Reading a nanobody interface on a pili assembly chaperone

The target is a Gram-negative pili assembly chaperone from Prochlorococcaceae, or possibly one domain of it. Its site is a mostly helical surface with neighbouring loops, mixing nonpolar and charged side chains. The binder is a nanobody (VHH). All structures and changes in binding described here are predicted, not measured.

Target sequence: MKDLVTTSDTVIGSLCREVDGIRHRCRSLLEAMAKCNDESLSCRLKREFQQLSNRRIVLLETAKDMQSKGIEDKLSIAFLIEISSRPLAL

Starting nanobody: QVQLQESGGGLVQAGGSLRLSCAASGSISSIDVMGWYRQAPGKEREFVAAIRSSGITDYADSVKGRFTISRDNAKNTVYLQMNSLKPEDTAVYYCAVLTRRRGILKYWGQGTQVTVSS

A model of the two together, with the target as the first chain:
């Protein structure tokens, strides 16, 4: 027996998708930086990577704040914290 | 798809112990969090315990110190060791897992009855 459940998930599901998007984009940025010989482009790629890294941290802190308030489903918020906690490769 | 099978429920005297198991099969490589909920007659389903893929655990206040959740990644199985059982722990216990996909996909087991007699 299984359910697809998205109620608190309108917010938590959206945050999970954003974390996944950040991780995907960061992988692409690392690949682009590895090929880059142009200092100006390399600087822009590094800046975007740092902005996404900061955004992931904000999302993690948001998830921890939601957990401390106790309003959200415990299993779902634990999931968001888990996927947000994984460091981005550099 | 994930399929869940609970086991280990039964009748036990107050102060006794039980160990619940929940084996996951199917698309198990995507499971990030596993946990337990329970539902007593006439009450809403409530959170009991969760374990993340990292090993970090969380417990409802009512079971903290008495219940221990653990995970065997080789068997894709989550356990709930329930010690010092009380009549108020009587409920159907449900295994739940969360997977990463578009949003959150939550899967439930069919439940296993735990009855604690005074």
């Amino acid at each position: 027996m299984k359910d697809l459940v998205t109620t608190s998930d309108t917010v938590i599901g959206s945050l999970c998708r954003e974390v996944d998007g950040i991780r995907h984009r960061c992988r692409s940025l690392l690949e682009a930086m590895a090929k880059c010989n142009d200092e100006s482009l390399s600087c822009r790629l590094k800046r975007e990577f740092q902005q996404l890294s900061n955004r992931r941290i904000v999302l993690l802190e948001t998830a921890k704040d939601m957990q401390s308030k106790g309003i959200e489903d415990k299993l779902s918020i634990a999931f968001l914290i888990e996927i947000s906690s994984r460091p981005l490769a550099l | 798809q994930v399929q869940l099978q609970e086991s280990g429920g039964g009748l036990v005297q107050a102060g006794g112990s039980l160990r619940l198991s929940c084996a996951a099969s199917g698309s198990i490589s995507s499971i990030d969090v596993m946990g337990w909920y329970r539902q007593a007659p006439g009450k809403e389903r409530e959170f009991v315990a969760a374990i993340r893929s990292s090993g970090i655990t969380d417990y409802a206040d009512s079971v903290k110190g008495r219940f221990t959740i653990s995970r065997d990644n080789a068997k894709n199985t989550v356990y709930l060791q329930m010690n010092s059982l009380k009549p108020e722990d009587t409920a159907v216990y449900y295994c739940a897992v969360l997977t990463r996909r578009r949003g959150i996909l939550k899967y439930w087991g069919q439940g296993t009855q735990v009855t604690v007699s005074s």

Numbering runs sequentially along each chain, without an antibody scheme. Edits are always to the binder, and each mutant is compared with the parent, the best design up to that point.

1. Q: Is S54R+A96I+Y107W predicted to make the nanobody a weaker binder? A: Yes, a weaker one. In the parent, S54 in CDR2 hydrogen-bonds to target E82, while in CDR3 A96 grazes target L75 and Y107 has no steady partner. The mutant cannot be placed reliably. Arginine might seem a natural partner for E82, but it may be too long to replace a close serine hydrogen bond.

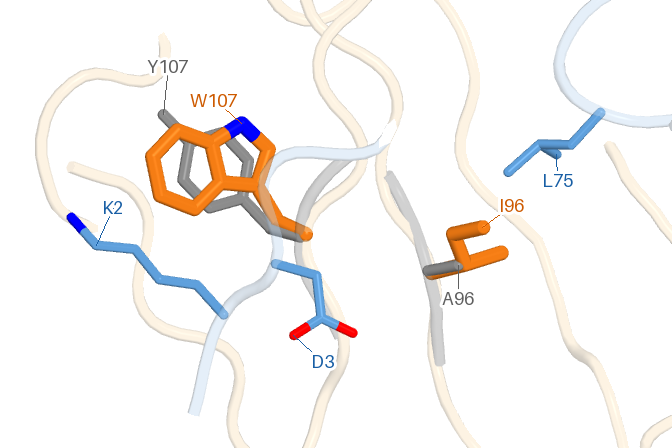
Y107W and A96I overlaid on the parent's pose near target K2, D3 and L75, with old side chains gray, new ones orange and target residues blue. The close-ups each come from a single predicted structure, whose polar contacts are dashed; the description keeps to bonds found in a majority of the models.

2. Q: If the parent acquires D32L+M34L+G35D, which way is binding expected to move? A: Downward, most likely. In CDR1, D32 rests against target F79 and forms a salt bridge with target R86, while M34 and G35 brush target L75. The mutant's position is uncertain. Leucine cannot keep the salt bridge, and aspartate at 35 may put an unwelcome charge beside nonpolar L75.

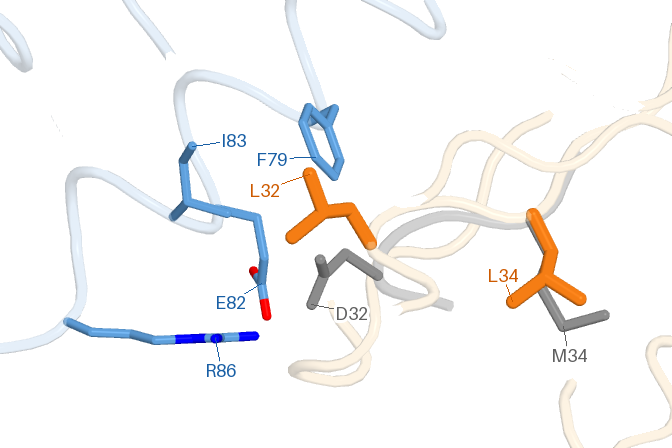
D32L and M34L overlaid on the parent's pose near target F79, E82, I83 and R86.

3. Q: Would the S54T+D58N+L98Y+R100E mutant lose grip on the target? A: Yes, its predicted grip loosens, and no dependable pose emerges. In the parent's CDR3, L98 lies against target L75 and F79, and R100 pairs with target D20. Glutamate at 100 would face a like charge there, a plausible cost. The CDR2 edits also alter S54's link to target E82 and D58's faint contact with target Q67.

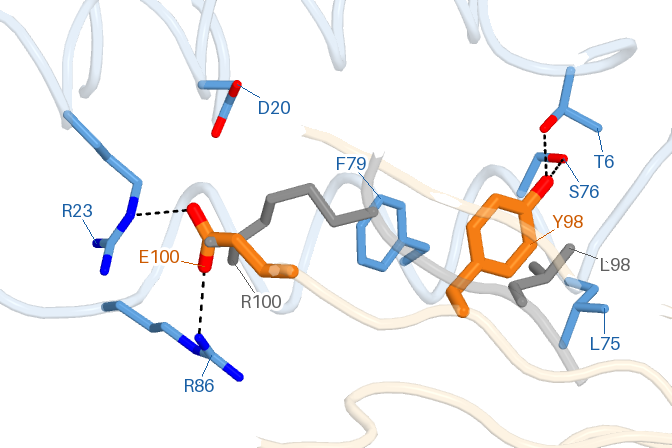
R100E and L98Y near target D20, R23, L75 and F79.

4. Q: Is predicted binding impaired by I31L+D32N+L98F+R100L? A: Not at all; it is enhanced, and this mutant becomes the parent. L31 in CDR1 reaches target I83 and R86, where I31 had no steady contact. F98 adds target S76 to L75 and F79. L100 keeps arginine's packing against target D20, F79 and I83 without placing a positive charge near R86. The salt bridges from binder positions 32 and 100 disappear, as does binder S53's hydrogen bond to R86. Better nonpolar coverage probably outweighs these losses, though no single edit can be credited.

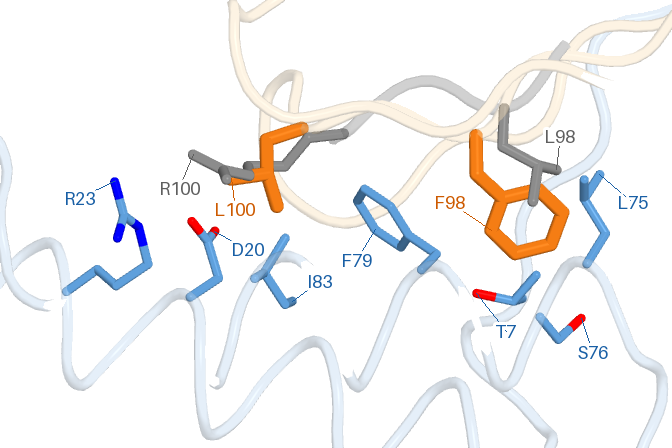
R100L and L98F near target D20, L75, S76, F79 and I83.

5. Q: Does L31K+S53F+L100R lose or gain predicted affinity relative to the parent? A: It loses affinity, and its placement is unclear. Both leucines that touch target I83 become positively charged, near a target R86 that could repel them. In CDR2, phenylalanine also lacks the hydroxyl that S53 offers to target E82.

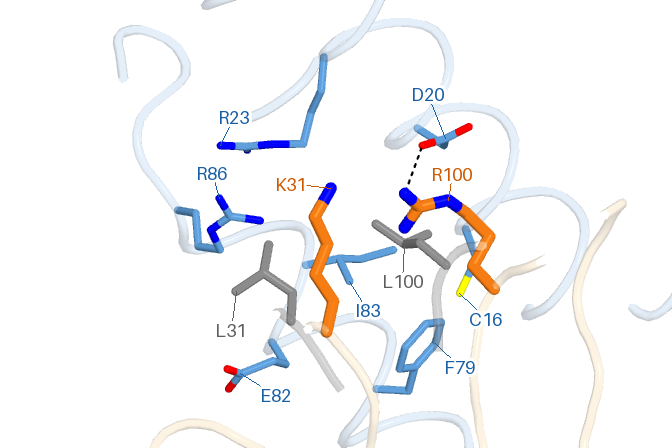
L31K and L100R near target D20, F79, I83 and R86.

6. Q: Is D58N+F98W+L100E+K106R expected to enhance or reduce affinity? A: It is expected to reduce it. No trustworthy pose shows the new contacts, but glutamate at 100 again risks repelling target D20, and tryptophan may crowd the space F98 fills beside target L75, S76 and F79. In the parent, D58 only skims target A78, and K106 in CDR3 bonds backbone to backbone with target V5.

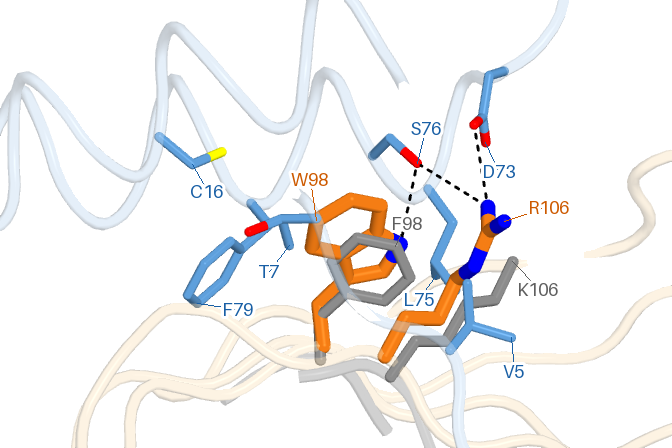
F98W and K106R near target V5, L75, S76 and F79.

7. Q: Does V33M+D58L+I104L+K106Q make for a weaker binder in the prediction? A: Yes, a much weaker one, with no settled pose. The parent's V33 in CDR1 nestles against target L75, A78 and F79, and I104 in CDR3 meets target C16 and F79. Both replacements stay nonpolar, so shape may be the problem, especially the longer methionine. The edits at 58 and 106 could also contribute.

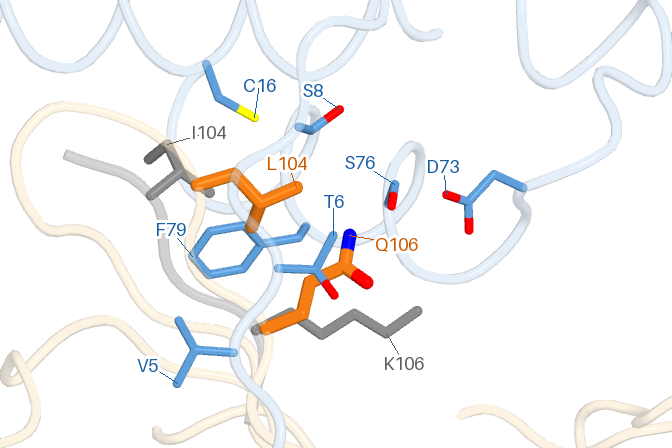
I104L and K106Q near target V5, C16 and F79.

8. Q: Suppose the parent takes on S54Y+F98I+L105P+K106P; where does predicted binding go? A: Down, most likely. Y54 hardly reaches target E82, losing serine's hydrogen bonds, although binder R52 gains a salt bridge there. I98 keeps the same partners as F98. The CDR3 prolines only graze target V5 and T6, giving up L105's packing against T6 and K106's backbone bond to V5. Proline has no backbone NH to donate, which may explain that last loss.

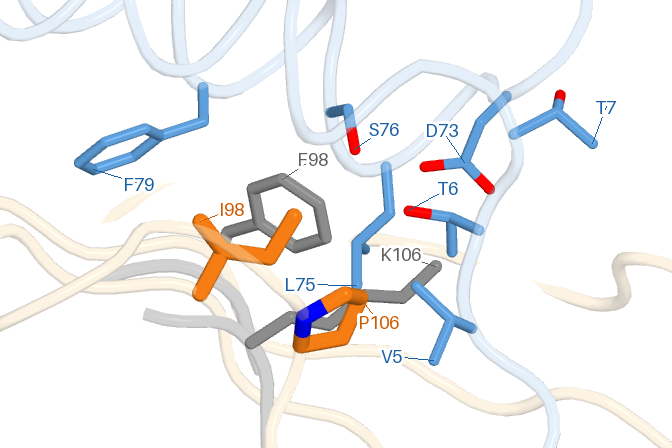
F98I and K106P near target V5, T6, L75 and F79.

9. Q: If V33Y+S54Y+I104V+L105I were made, would its modelled grip slacken? A: Yes, greatly, and it finds no reliable position. Tyrosine is probably too bulky for V33's place against target L75, A78 and F79, and a second tyrosine displaces the serine that bonds to target E82. The CDR3 edits shorten the side chain facing target C16 and reshape the one facing target T6.

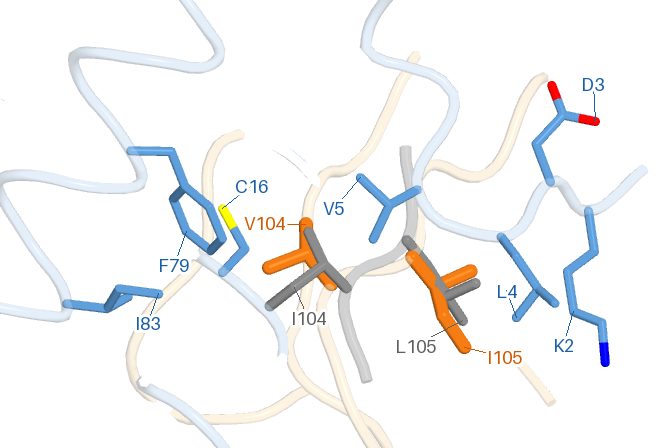
I104V and L105I near target L4, V5, C16 and F79.

10. Q: Does L31S+G35F+S53R+Y107F impair computed binding? A: Yes, severely, leaving the pose unresolved. Serine offers little of L31's nonpolar surface to target I83 and R86, and S53's short hydrogen bond to target E82 is hard to copy with arginine. A ring at 35 may collide with target L75. Y107F, beside target L4, removes only a hydroxyl.

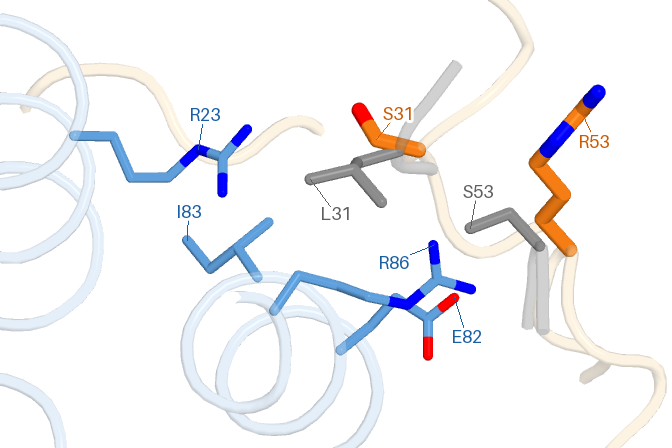
L31S and S53R overlaid on the parent's pose near target E82, I83 and R86.

11. Q: Relative to the parent, is R52A+L100V predicted to lose or gain affinity? A: It gains affinity and becomes the new parent. In CDR2, A52 keeps contact with target E82 but gives up target A78. V100 keeps target F79 but loses D20 and I83, while binder K106 picks up target L75. These mostly reduced contacts do not explain the gain. Removing a long, flexible arginine might ease the fit, but that edit is not tested alone.

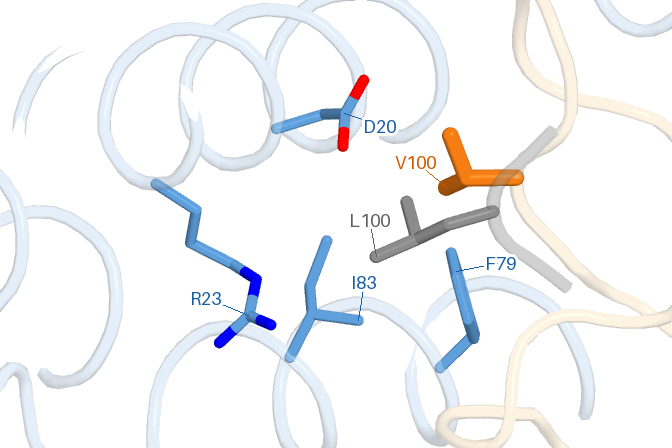
L100V near target D20, R23, F79 and I83.

12. Q: Should L31Y+V33P+S53P+Y107N be expected to raise or lower affinity? A: To lower it sharply, with no credible pose. Prolines replace V33, which sits against target L75, A78 and F79, and S53, which bonds to target E82; they may distort both loops. Tyrosine also changes the shape presented to target I83 and R86. Y107 has no steady contact to lose in this parent.

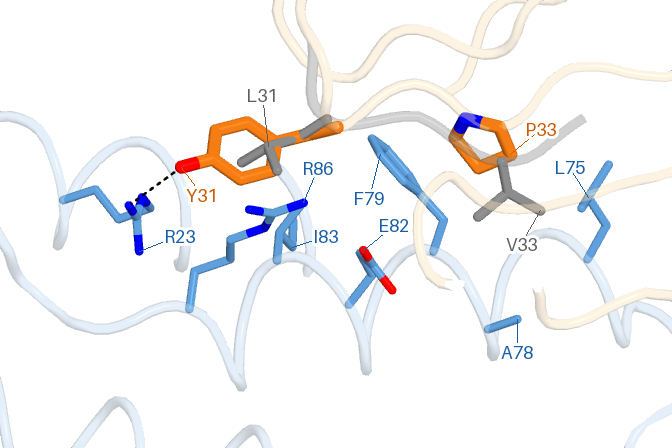
L31Y and V33P near target L75, A78, F79, I83 and R86.

13. Q: Is the L31Q+T99I+Y107W mutant modelled as a weaker binder? A: Yes, far weaker, and its position is undetermined. Of the residues replaced, only L31 makes firm contact, with target I83 and R86, and polar glutamine may suit that spot poorly. T99 in CDR3 merely brushes target F79 and Y107 has no regular partner, though enlarging either could disturb the loop.

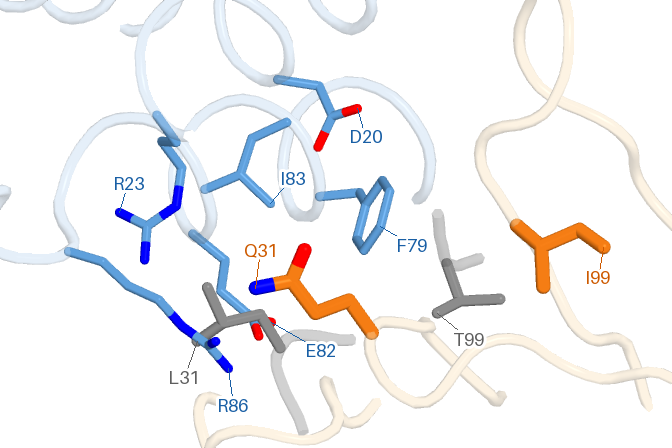
L31Q and T99I near target F79, I83 and R86.

14. Q: With V33I+S54G added to the parent, which direction does computed binding take? A: Steeply downward, most likely, with no firm pose. Isoleucine adds just one carbon against target L75, A78 and F79, and glycine removes the hydroxyl that bonds to target E82. The outcome suggests that at least one of these positions tolerates little change, without showing which.

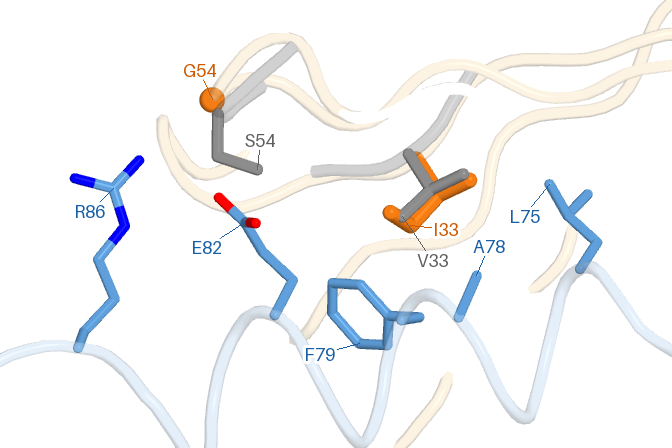
V33I and S54G near target L75, A78, F79 and E82.

15. Q: Would L31Y+G35L+A50G+S54D loosen the predicted hold on the target? A: Yes, by a large margin, and the mutant cannot be positioned with confidence. Aspartate at 54 would face the like charge of target E82, where serine makes hydrogen bonds. Tyrosine replaces the leucine against target I83 and R86. G35 and A50, in CDR2, both lightly touch target L75, and leucine at 35 may crowd it.

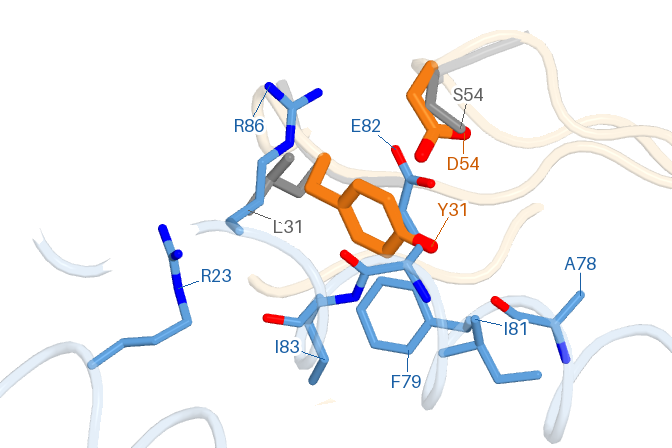
L31Y and S54D overlaid on the parent's pose near target E82, I83 and R86.

16. Q: Does predicted binding suffer with A50G+V100L+I104M? A: Not at all; it is greatly enhanced, and this mutant becomes the parent. L100 regains target D20 and I83 alongside F79. M104 keeps target C16 and F79, trading R17 for I12 and S76. The backbones of binder R102 and G103 now hydrogen-bond to D20, and framework Y37 gains packing against target D73, although binder K106 loses its D73 salt bridge and L75 contact. G50 still only grazes L75. The longer nonpolar side chains probably seat CDR3 better, but the credit belongs to the set.

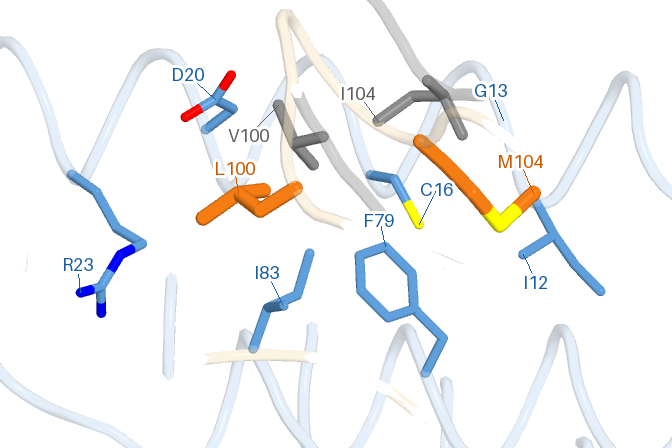
I104M and V100L near target I12, C16, D20, F79 and I83.

17. Q: Does L31W+N32R+F98V+G103N gain or lose affinity in the model? A: It loses a great deal. W31 adds target R23, but R32 only skims target F79 and the smaller V98 lets go of target S76. N103 bonds to target R17 in place of glycine's backbone bond to D20. Binder R102 also loses its bond to D20, S53 a bond to target E82, and L100 its contact with target I83. New contacts elsewhere, including K106's restored salt bridge with target D73, apparently cannot compensate.

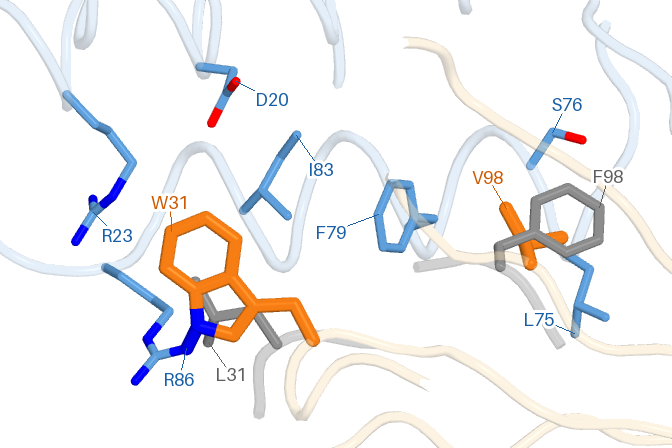
L31W and F98V near target R23, S76, F79, I83 and R86.

18. Q: Is G35R+S53N+F98W expected to strengthen or weaken binding? A: To weaken it greatly. R35 gains a salt bridge with target D73 and a hydrogen bond to target S76, but the whole pose shifts. W98 leaves target L75 and F79, touching G13 and S76, and N53 loses the hydrogen bonds to target E82. Binder Y37 parts from D73, and V33 from target A78. Added bulk probably pushes the binder off its seat, at a cost the new bonds do not repay.

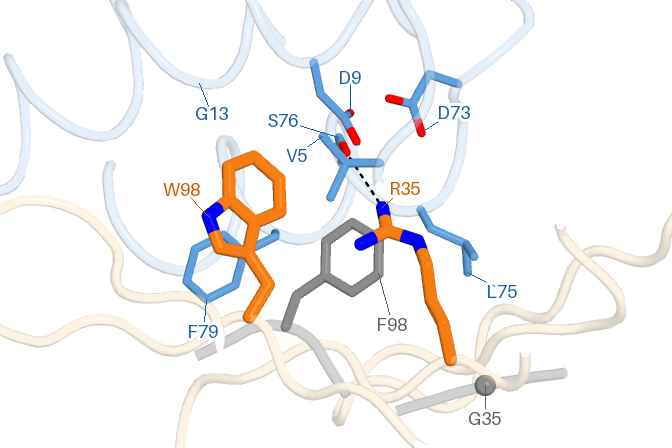
F98W and G35R near target G13, D73, L75, S76 and F79.

19. Q: Does N32S+L100R+M104I give a weaker predicted binder? A: Yes, much weaker. S32, like N32, makes only glancing contact. R100 forms a salt bridge with target D20 but leaves F79 and I83 and comes near the like charge of target R23. I104 trades target I12 and S76 for T7, and the backbone bonds from binder R102 and G103 to D20 vanish. The salt bridge seems a poor exchange for that packing and those bonds.

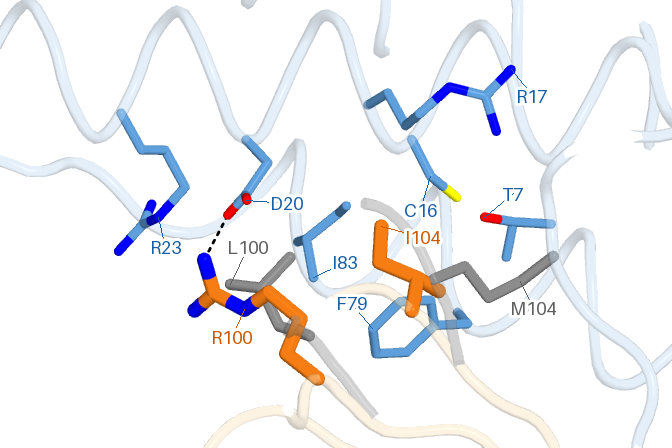
M104I and L100R near target T7, C16, D20, R23, F79 and I83.

The best design overall is mutant 16, which differs from the start by I31L+D32N+A50G+R52A+L98F+R100L+I104M. It is predicted to bind far better than the starting nanobody, with a confidently modelled interface.

Final sequence: QVQLQESGGGLVQAGGSLRLSCAASGSISSLNVMGWYRQAPGKEREFVAGIASSGITDYADSVKGRFTISRDNAKNTVYLQMNSLKPEDTAVYYCAVFTLRRGMLKYWGQGTQVTVSS

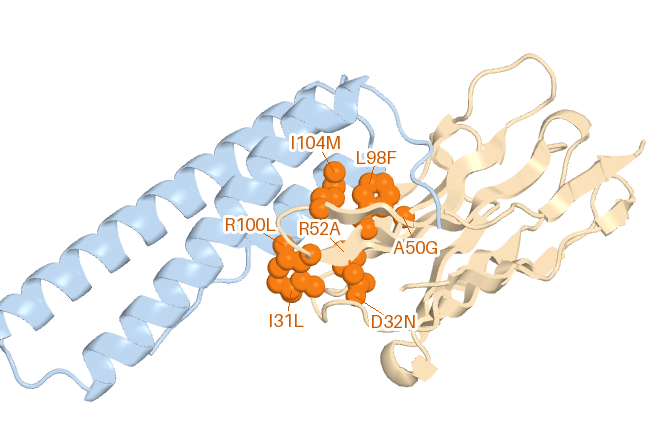
The whole final complex, with the target pale blue, the binder pale orange and the side chains that differ from the start as orange spheres.

What does this target want from a binder? The predictions favor well-fitted nonpolar side chains around target L75, F79 and I83. In the binder, that means leucine at 31, compact valine at 33, phenylalanine at 98, leucine at 100 and methionine at 104, which also reaches target I12 and C16.

Around this core, they favor short polar links: serines at binder 53 and 54 for target E82, and the backbone of 102 and 103 for target D20. Framework Y37 bonds to target D73, and framework F47 rests against target K74. In the final model, binder D58 and K106 add salt bridges with target K74 and D9.

The predictions disfavor putting a charge at binder 100, adding any of the tested side chains at G35, using tryptophan at 98, and replacing V33, S53 or S54. Every mutant contains several edits, so these are recurring patterns rather than isolated effects. Across them, a new salt bridge is not favored when it comes at the expense of the nonpolar fit.